The surface that the binder covers on zebrafish tRNA 2'-phosphotransferase 1 is formed by helices and neighbouring loops. It is rich in lysine, arginine and histidine, with tyrosines and methionines among them.

Target sequence: MDCETRGRGRRGRGNRNEESRDVRLSKSLSYVLRHGASKMGLQMNSDGFVFVEELLAHQQFRSFSVDDVERVVASNDKQRFKLCKHPEDDRLQIRANQGHSVQVTDLELREISQDDQDYPREAVHGSYMKHWPSIRSQGLSRMNRTHIHLAPGLPGEGRVISGMRQSCDLAVYIDVTKAMSDGIKFFWSENGVLLTPGDAAGILAPCYFSRAQRLKPLPCDIELH

Starting minibinder, 63 residues: QSEGEKMFREEAAEFIKELIEEYGNGEDPELAKEMAAYEFIEEMGIDEEEGFELFEELWEEYQ

Structure prediction before any mutation:
Amino acid sequence: MDCETRGRGRRGRGNRNEESRDVRLSKSLSYVLRHGASKMGLQMNSDGFVFVEELLAHQQFRSFSVDDVERVVASNDKQRFKLCKHPEDDRLQIRANQGHSVQVTDLELREISQDDQDYPREAVHGSYMKHWPSIRSQGLSRMNRTHIHLAPGLPGEGRVISGMRQSCDLAVYIDVTKAMSDGIKFFWSENGVLLTPGDAAGILAPCYFSRAQRLKPLPCDIELH
Amino acid sequence: QSEGEKMFREEAAEFIKELIEEYGNGEDPELAKEMAAYEFIEEMGIDEEEGFELFEELWEEYQ
């Protein structure tokens, strides 16, 4: 649910060296903690944490230090990571807060309840018009990830949706209330991303779509059916 | 192909060229390629199956 670009759009190539070390570390951390720990021989606990010293001992991270990790975590506007000390031995550990393709059974997600007065009744998923025929007929899929990623909706407004990628040209709006009443669970990640595993097949079915828009060249509502 | 699909593919190709520069000379080419693929999918907002297929096509094309 983040439509913000991280590519070359805002920065020239000549400026990449200094920011690119921190950005490269952030991207490497995201990969390892969401997808690659097992392939790299790193131990991950059931909460999704990896010890920083073990991570930094891996060849992929040999040019980075604990200070680099601390700086990247502290400066990350999207709060992609949690850094804390292990309670038994005081060793530093790190995890990703969302985006996993591996099962993390004890991830710190806050389930959304109908009793929450401020729960989002509508959420939005950014995508591309080329996928609309499939999405319209089959729904949204979590694919290889553990959750479908969504952003809080803006009720009744066609405003620019914070957190969507700049390149998205399709917005699919989800009736969260209807989906929850049918037993689909929704969660807040620690950094404020809205997540759902979908139904038992990992799908948010089209019956839960409240509306859809083609965003480019100008926002325009499109038919659901 | 639609006009929007051509524009999307052109944007994807430009991003792939950036990823090749960023990841293409790493010590572990298999790992670097997988990292680039996940970054590609996340930035383009594409479903993973189609995204991996498009990534493989463009990665090979612009070597």
């Amino acid at each position: 649910m983040d439509c913000e670009t991280r590519g070359r759009g805002r920065r020239g190539r000549g400026n990449r060296n200094e920011e690119s070390r921190d950005v490269r570390l952030s991207k490497s951390l995201s990969y390892v903690l969401r997808h690659g720990a097992s392939k790299m021989g790193l131990q991950m606990n059931s909460d999704g944490f990896v010890f920083v010293e073990e991570l930094l001992a891996h060849q992929q991270f040999r040019s980075f230090s604990v200070d680099d990790v601390e700086r990247v975590v502290a400066s990350n506007d999207k709060q992609r990571f949690k850094l804390c000390k292990h309670p038994e031995d005081d060793r530093l550990q790190i995890r990703a807060n969302q985006g996993h393709s591996v099962q993390v059974t004890d991830l710190e997600l806050r389930e959304i309840s109908q009793d929450d007065q401020d729960y989002p009744r509508e959420a939005v998923h950014g995508s591309y018009m080329k996928h609309w025929p499939s999405i319209r007929s089959q729904g949204l899929s979590r694919m290889n990830r553990t959750h479908i990623h969504l952003a809080p909706g803006l009720p009744g407004e066609g405003r620019v949706i914070s957190g969507m990628r700049q390149s998205c040209d399709l917005a699919v709006y989800i009736d969260v209330t209807k989906a929850m009443s049918d037993g689909i669970k929704f969660f807040w990640s620690e950094n404020g991303v809205l997540l759902t595993p979908g139904d038992a097949a990992g799908i948010l079915a089209p019956c839960y779509f409240s509306r859809a828009q083609r965003l480019k060249p100008l926002p325009c509502d499109i038919e659901l059916h | 192909q639609s006009e929007g699909e051509k524009m999307f593919r052109e944007e994807a190709a430009e991003f792939i060229k950036e990823l090749i520069e960023e990841y293409g000379n790493g010590e572990d080419p298999e790992l670097a390629k997988e990292m680039a693929a996940y970054e590609f999918i996340e930035e383009m907002g594409i479903d993973e199956e189609e995204g991996f297929e498009l990534f493989e096509e463009l990665w090979e094309e612009y070597q």

All structures and binding outcomes here were predicted by computer, not measured. Each mutant was made from, and compared with, the best binder so far, called the template.

The first mutant was Glu27→Asp/Ile46→Gln, both in loops. The starting design had no reliable placement on the target, so none of its residues had assignable contacts. Predicted binding was about the same, and the mutant could not be placed with confidence either.

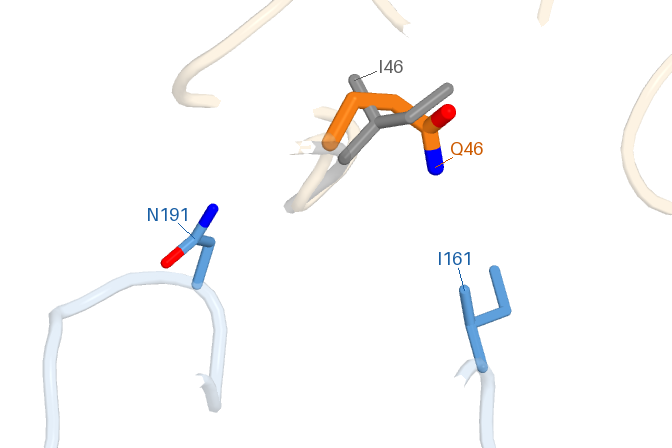
Ile46→Gln near target Ile161 and Asn191, with the old side chain gray, the new one orange and target residues blue. Only one of the repeated predictions is pictured each time, with dashes for its possible hydrogen bonds; a bond that most other predictions lack is treated as absent in the text.

Gly45→Asp added a carboxylate at a loop position with no known partner. It came out level in the prediction and was not kept. Asp45 lay against target Arg165 and Ser167 and hydrogen-bonded to Ser167 and the Gln166 backbone, but these contacts brought no evident advantage.

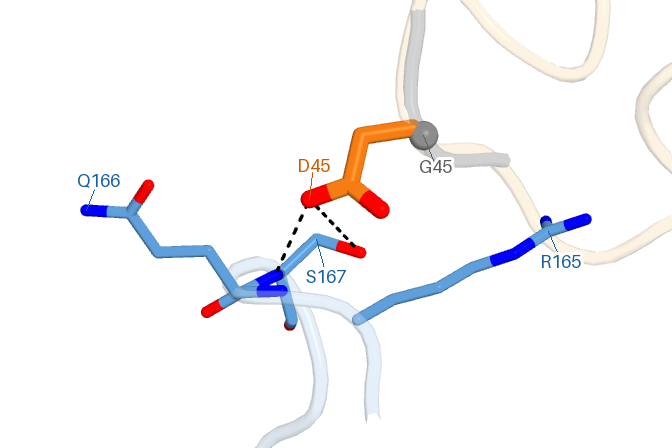
Gly45→Asp with target Arg165, Gln166 and Ser167.

Glu43→Tyr/Glu48→Asn removed acids from helices 2 and 3, neither with defined contacts. Expected binding hardly moved, and the binder's position stayed uncertain.

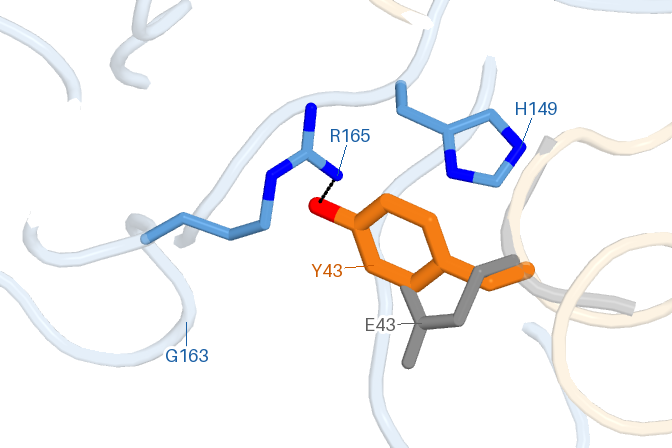
Glu43→Tyr with target His149, Gly163 and Arg165.

Leu31→Ile/Asp47→Pro put a β-branched residue in helix 2 and a proline in the following loop, again at sites without known partners. The prediction was essentially unchanged, and no dependable interface emerged.

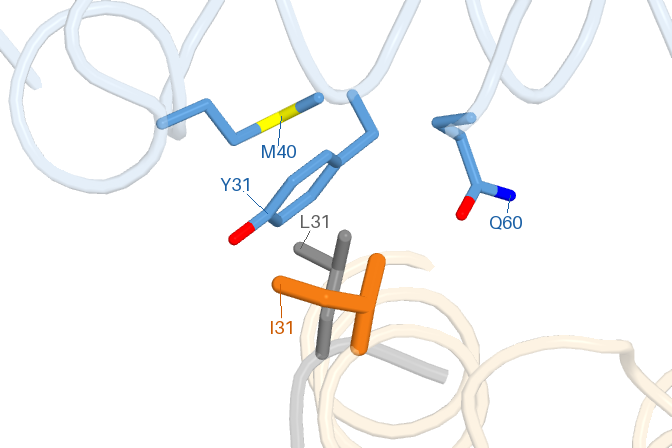
Leu31→Ile with target Tyr31, Met40 and Gln60.

Gly45→Glu/Glu48→Lys added an acid to that loop and reversed a charge in helix 3 of the unplaced template. The two designs were predicted to bind about equally. Glu45 rested on target Gly163, while Lys48 touched and hydrogen-bonded to target Asn144, without apparent benefit.

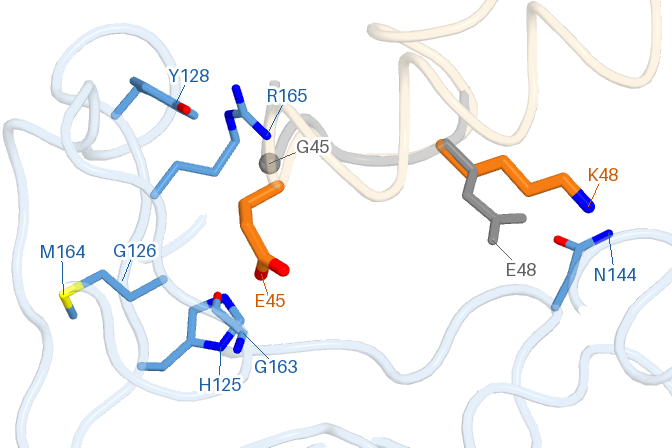
Gly45→Glu/Glu48→Lys with target residues including Asn144, Gly163 and Arg165.

Glu5→Gln/Glu42→Gln turned acids of unknown role in helices 1 and 2 into amides. This made no appreciable difference to predicted binding, and the docking remained unresolved.

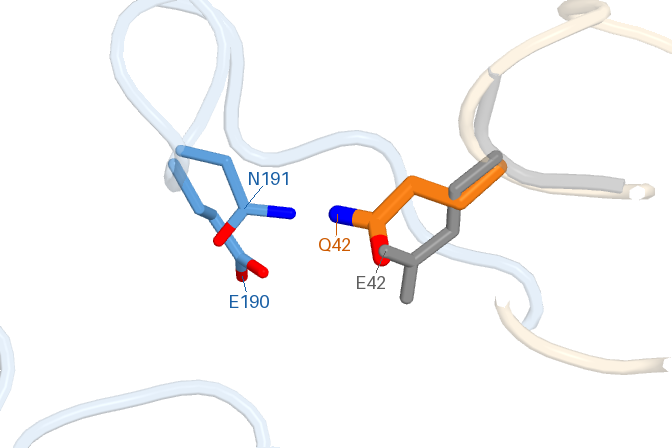
Glu42→Gln with target Glu190 and Asn191.

Glu27→Pro/Tyr38→His replaced a loop acid and a helix 2 aromatic, both without assigned contacts. The pair was predicted to impair binding. With neither design reliably placed, contacts could not explain the loss.

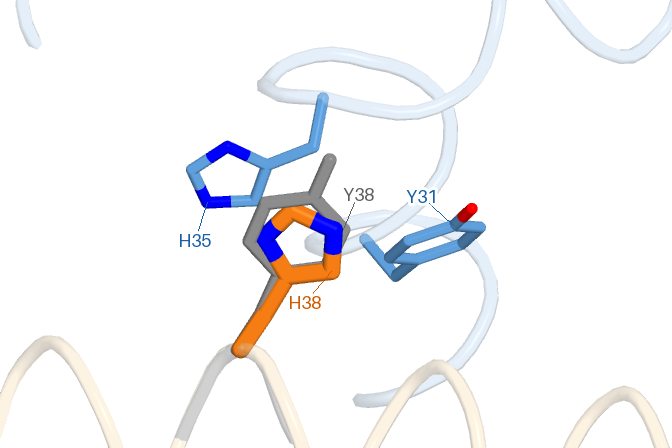
Tyr38→His with target Tyr31 and His35.

Glu18→Arg/Glu43→Gln made helices 1 and 2 less acidic, at positions whose partners were undetermined. The mutant roughly tied with the template in the prediction. The Gln43 backbone hydrogen-bonded to target Arg165, whereas Arg18 found no consistent partner.

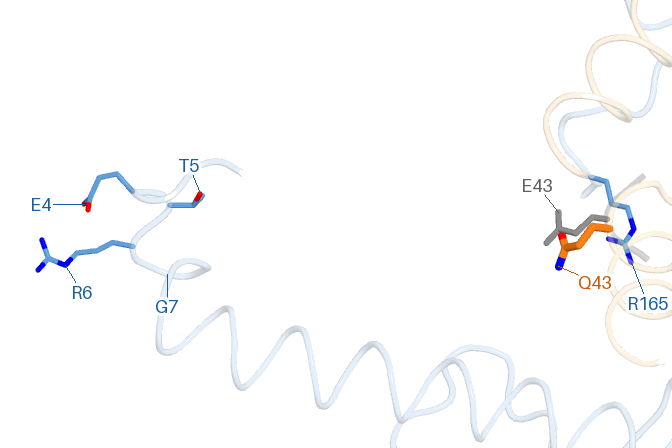
Glu43→Gln with target Arg165 and the stretch from Glu4 to Gly7.

Ile41→Lys/Glu42→Tyr changed adjacent helix 2 residues with no established contacts. It was expected to be a weaker binder. Its placement was also uncertain, which left the cause open.

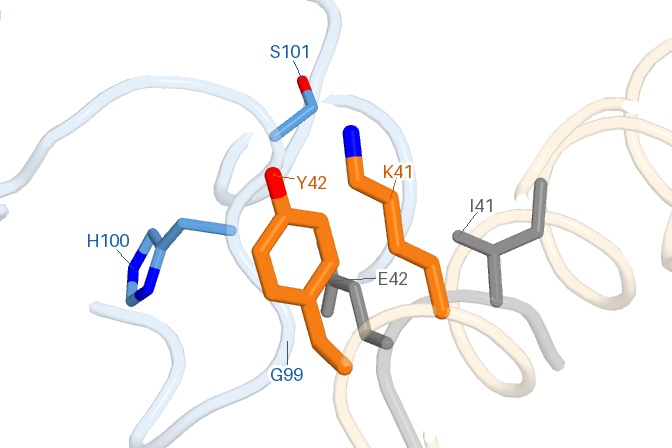
Ile41→Lys/Glu42→Tyr with target Gly99, His100 and Ser101.

Glu11→Gln/Glu14→Gln neutralized two helix 1 acids, likewise without known partners. Computed binding stayed about where it was, and no clear docking appeared. The starting design was still the template.

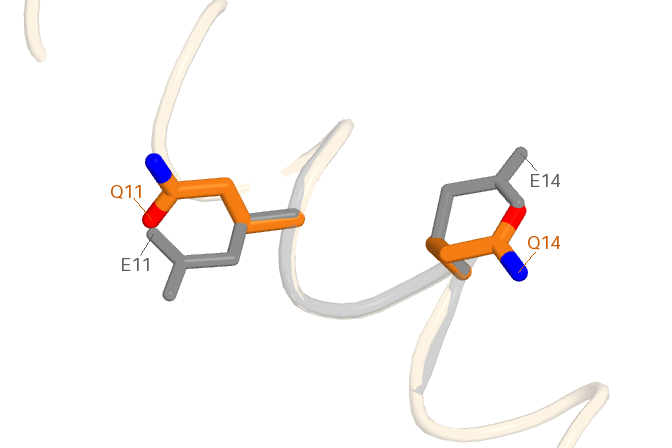
Glu11→Gln/Glu14→Gln, with no target residue near enough to draw.

Glu11→Leu/Glu34→Asp put a hydrophobic residue in helix 1 and shortened an acid in helix 2; neither glutamate had defined contacts. The mutant was predicted to improve binding and became the template. The binder now had a definite position, with Asp34 lying against target Tyr31, hydrogen-bonding to it and forming a salt bridge with target Lys39. Leu11 just grazed target Tyr128. The shorter acid may have held its carboxylate at a suitable distance for both partners, though neither mutation was tested alone.

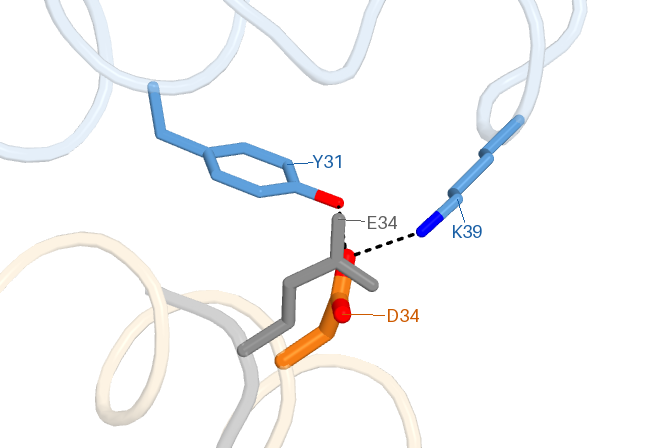
Glu34→Asp with target Tyr31 and Lys39.

Glu43→Tyr/Met44→Phe placed two aromatics at the end of helix 2. Glu43 had packed and formed a salt bridge with target Arg165, its backbone hydrogen-bonding to target Tyr128. Met44 had only brushed target Tyr128 and His131. The mutant came out behind in the prediction and could no longer be placed reliably. Loss of the charge pair was a plausible cause, but this mutant alone could not separate the two changes.

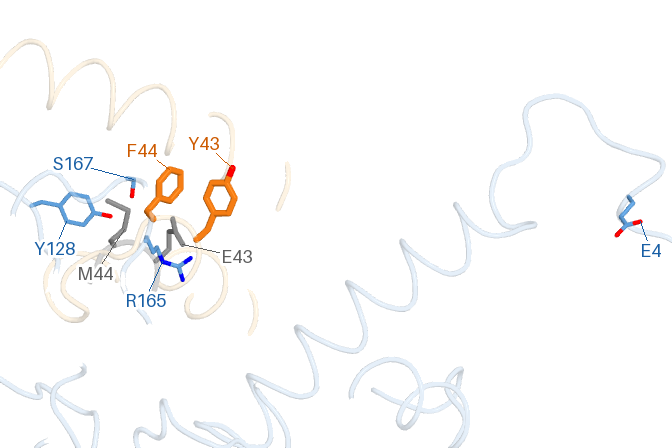
Glu43→Tyr/Met44→Phe with target Glu4, Tyr128, Arg165 and Ser167.

Met35→Phe/Glu48→Asn altered a helix 2 methionine seated on target Ser28 and Tyr31, and a helix 3 acid resting on target Asn144. It was expected to be a much weaker binder. No trustworthy interface remained. A rigid ring may not have fitted where flexible methionine did, and the shorter, neutral residue at 48 may also have contributed.

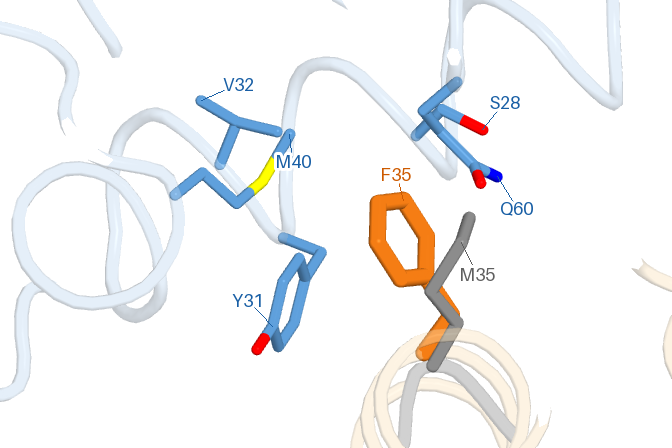
Met35→Phe with target Ser28, Tyr31, Val32, Met40 and Gln60.

Glu42→Gln/Gly45→Tyr neutralized a helix 2 acid and enlarged the loop glycine. On the target, Glu42 had made a salt bridge with Arg34 and hydrogen bonds to His35 and, through its own backbone, Arg165; Gly45 had skimmed Tyr128, His131 and Met143. Predicted binding was little changed, and the template was retained. The mutant docked differently, with Gln42 grazing target Val102 and Tyr45 packed against target Val104, His149 and Leu195, its backbone hydrogen-bonded to Thr146. The new packing may have offset the lost polar contacts.

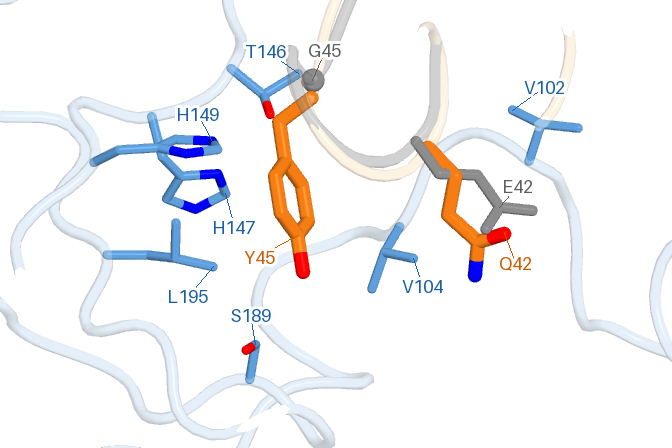
Glu42→Gln/Gly45→Tyr with target residues including Val102, Val104, Thr146, His149 and Leu195.

Met44→Phe by itself replaced the methionine that lightly touched target Tyr128 and His131. It came out ahead in the prediction and was carried forward. Phe44 packed against target Tyr128, suggesting that a broad ring met the tyrosine better than a thin chain had. This also pointed to Glu43→Tyr as the harmful change in Glu43→Tyr/Met44→Phe.

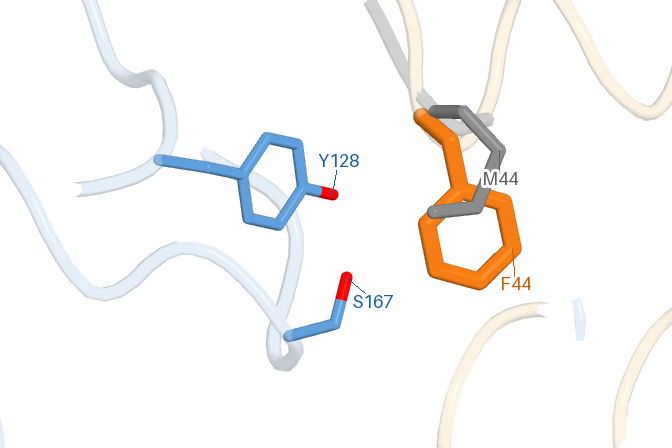
Met44→Phe with target Tyr128 and Ser167.

Asp34→Trp/Glu48→Leu exchanged two acids for hydrophobic residues. Asp34 had engaged target Tyr31 and Lys39, and in this template Glu48 hydrogen-bonded to target Asn144. The pair was predicted to impair binding severely, and the binder lost its defined position. Neither new side chain could stand in for a carboxylate, and tryptophan may have been too bulky, but their shares of the loss were unknown.

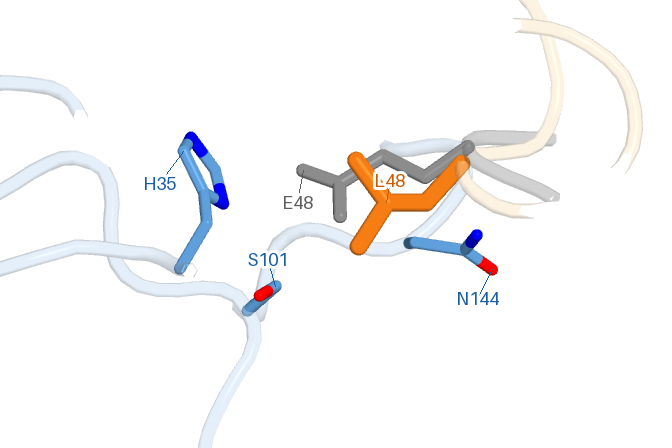
Glu48→Leu with target His35, Ser101 and Asn144.

Gly45→Asp/Asp47→Asn shifted a negative charge along the loop between helices 2 and 3. In this template Gly45 had no persistent contact, and Asp47 only just reached target Met143. The mutant was expected to be a much stronger binder and became the template. Asp45 sat against target Ser127 and hydrogen-bonded to it and to His125, while its backbone bonded to target His131. Asn47 packed against target Met143. Nearby, the Phe44 backbone gained a hydrogen bond to target His131, and Glu48 now bonded to target Asn144 through its backbone instead of its side chain. Gly45→Asp had made no difference in the starting design, so any benefit from it probably depended on an already positioned binder, on Asn47, or on both.

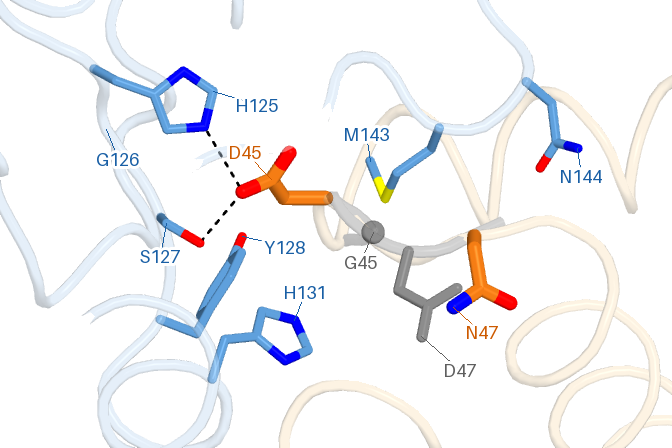
Gly45→Asp/Asp47→Asn with target residues including His125, Ser127, His131 and Met143.

That mutant was the best design overall, carrying Glu11→Leu/Glu34→Asp/Met44→Phe/Gly45→Asp/Asp47→Asn. It came out far ahead of the start in the prediction, with an interface modelled at moderate confidence.

Final sequence: QSEGEKMFRELAAEFIKELIEEYGNGEDPELAKDMAAYEFIEEFDINEEEGFELFEELWEEYQ

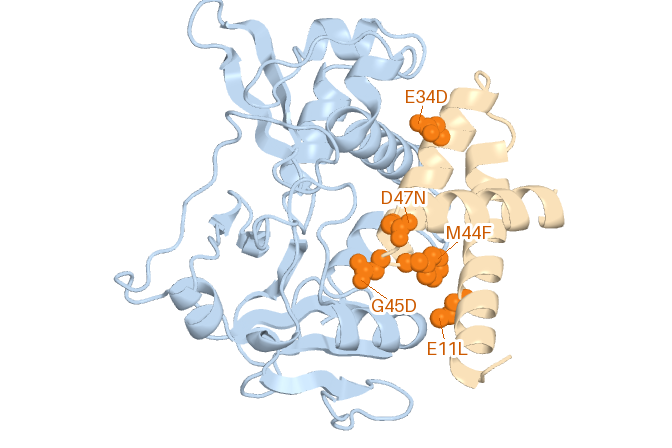
The final complex, with the target pale blue, the binder pale orange and side chains that differ from the start as orange spheres.

The predictions favored a binder that met this target's basic residues with well-placed acids. Helix 2 carried much of the interface, pairing Asp34 with target Lys39 and Tyr31, Glu39 with target Lys27, Glu42 with target Arg34, Arg145 and His35, and Glu43 with target Arg165 and Ser167. Binder Glu22, Glu27 and Glu50 added salt bridges to target Lys27, Arg62 and Lys130, respectively.

They also favored hydrophobic side chains around the target's tyrosines: binder Leu31, Met35 and Tyr38 against Tyr31, and binder Phe8, Leu11 and Phe44 against Tyr128. Of these, only Phe44 had its predicted benefit isolated. In the loop after helix 2, the preferred combination was a short acid at 45, facing target His125 and Ser127, and a neutral amide at 47, beside target Met143.

The predictions argued against tyrosine in place of the salt-bridging Glu43. Bulky aromatics at binder positions 34 and 35 also looked best avoided, although each was tested only together with the loss of Glu48. The pairs Glu27→Pro/Tyr38→His and Ile41→Lys/Glu42→Tyr were disfavored as well, for reasons the structures did not reveal.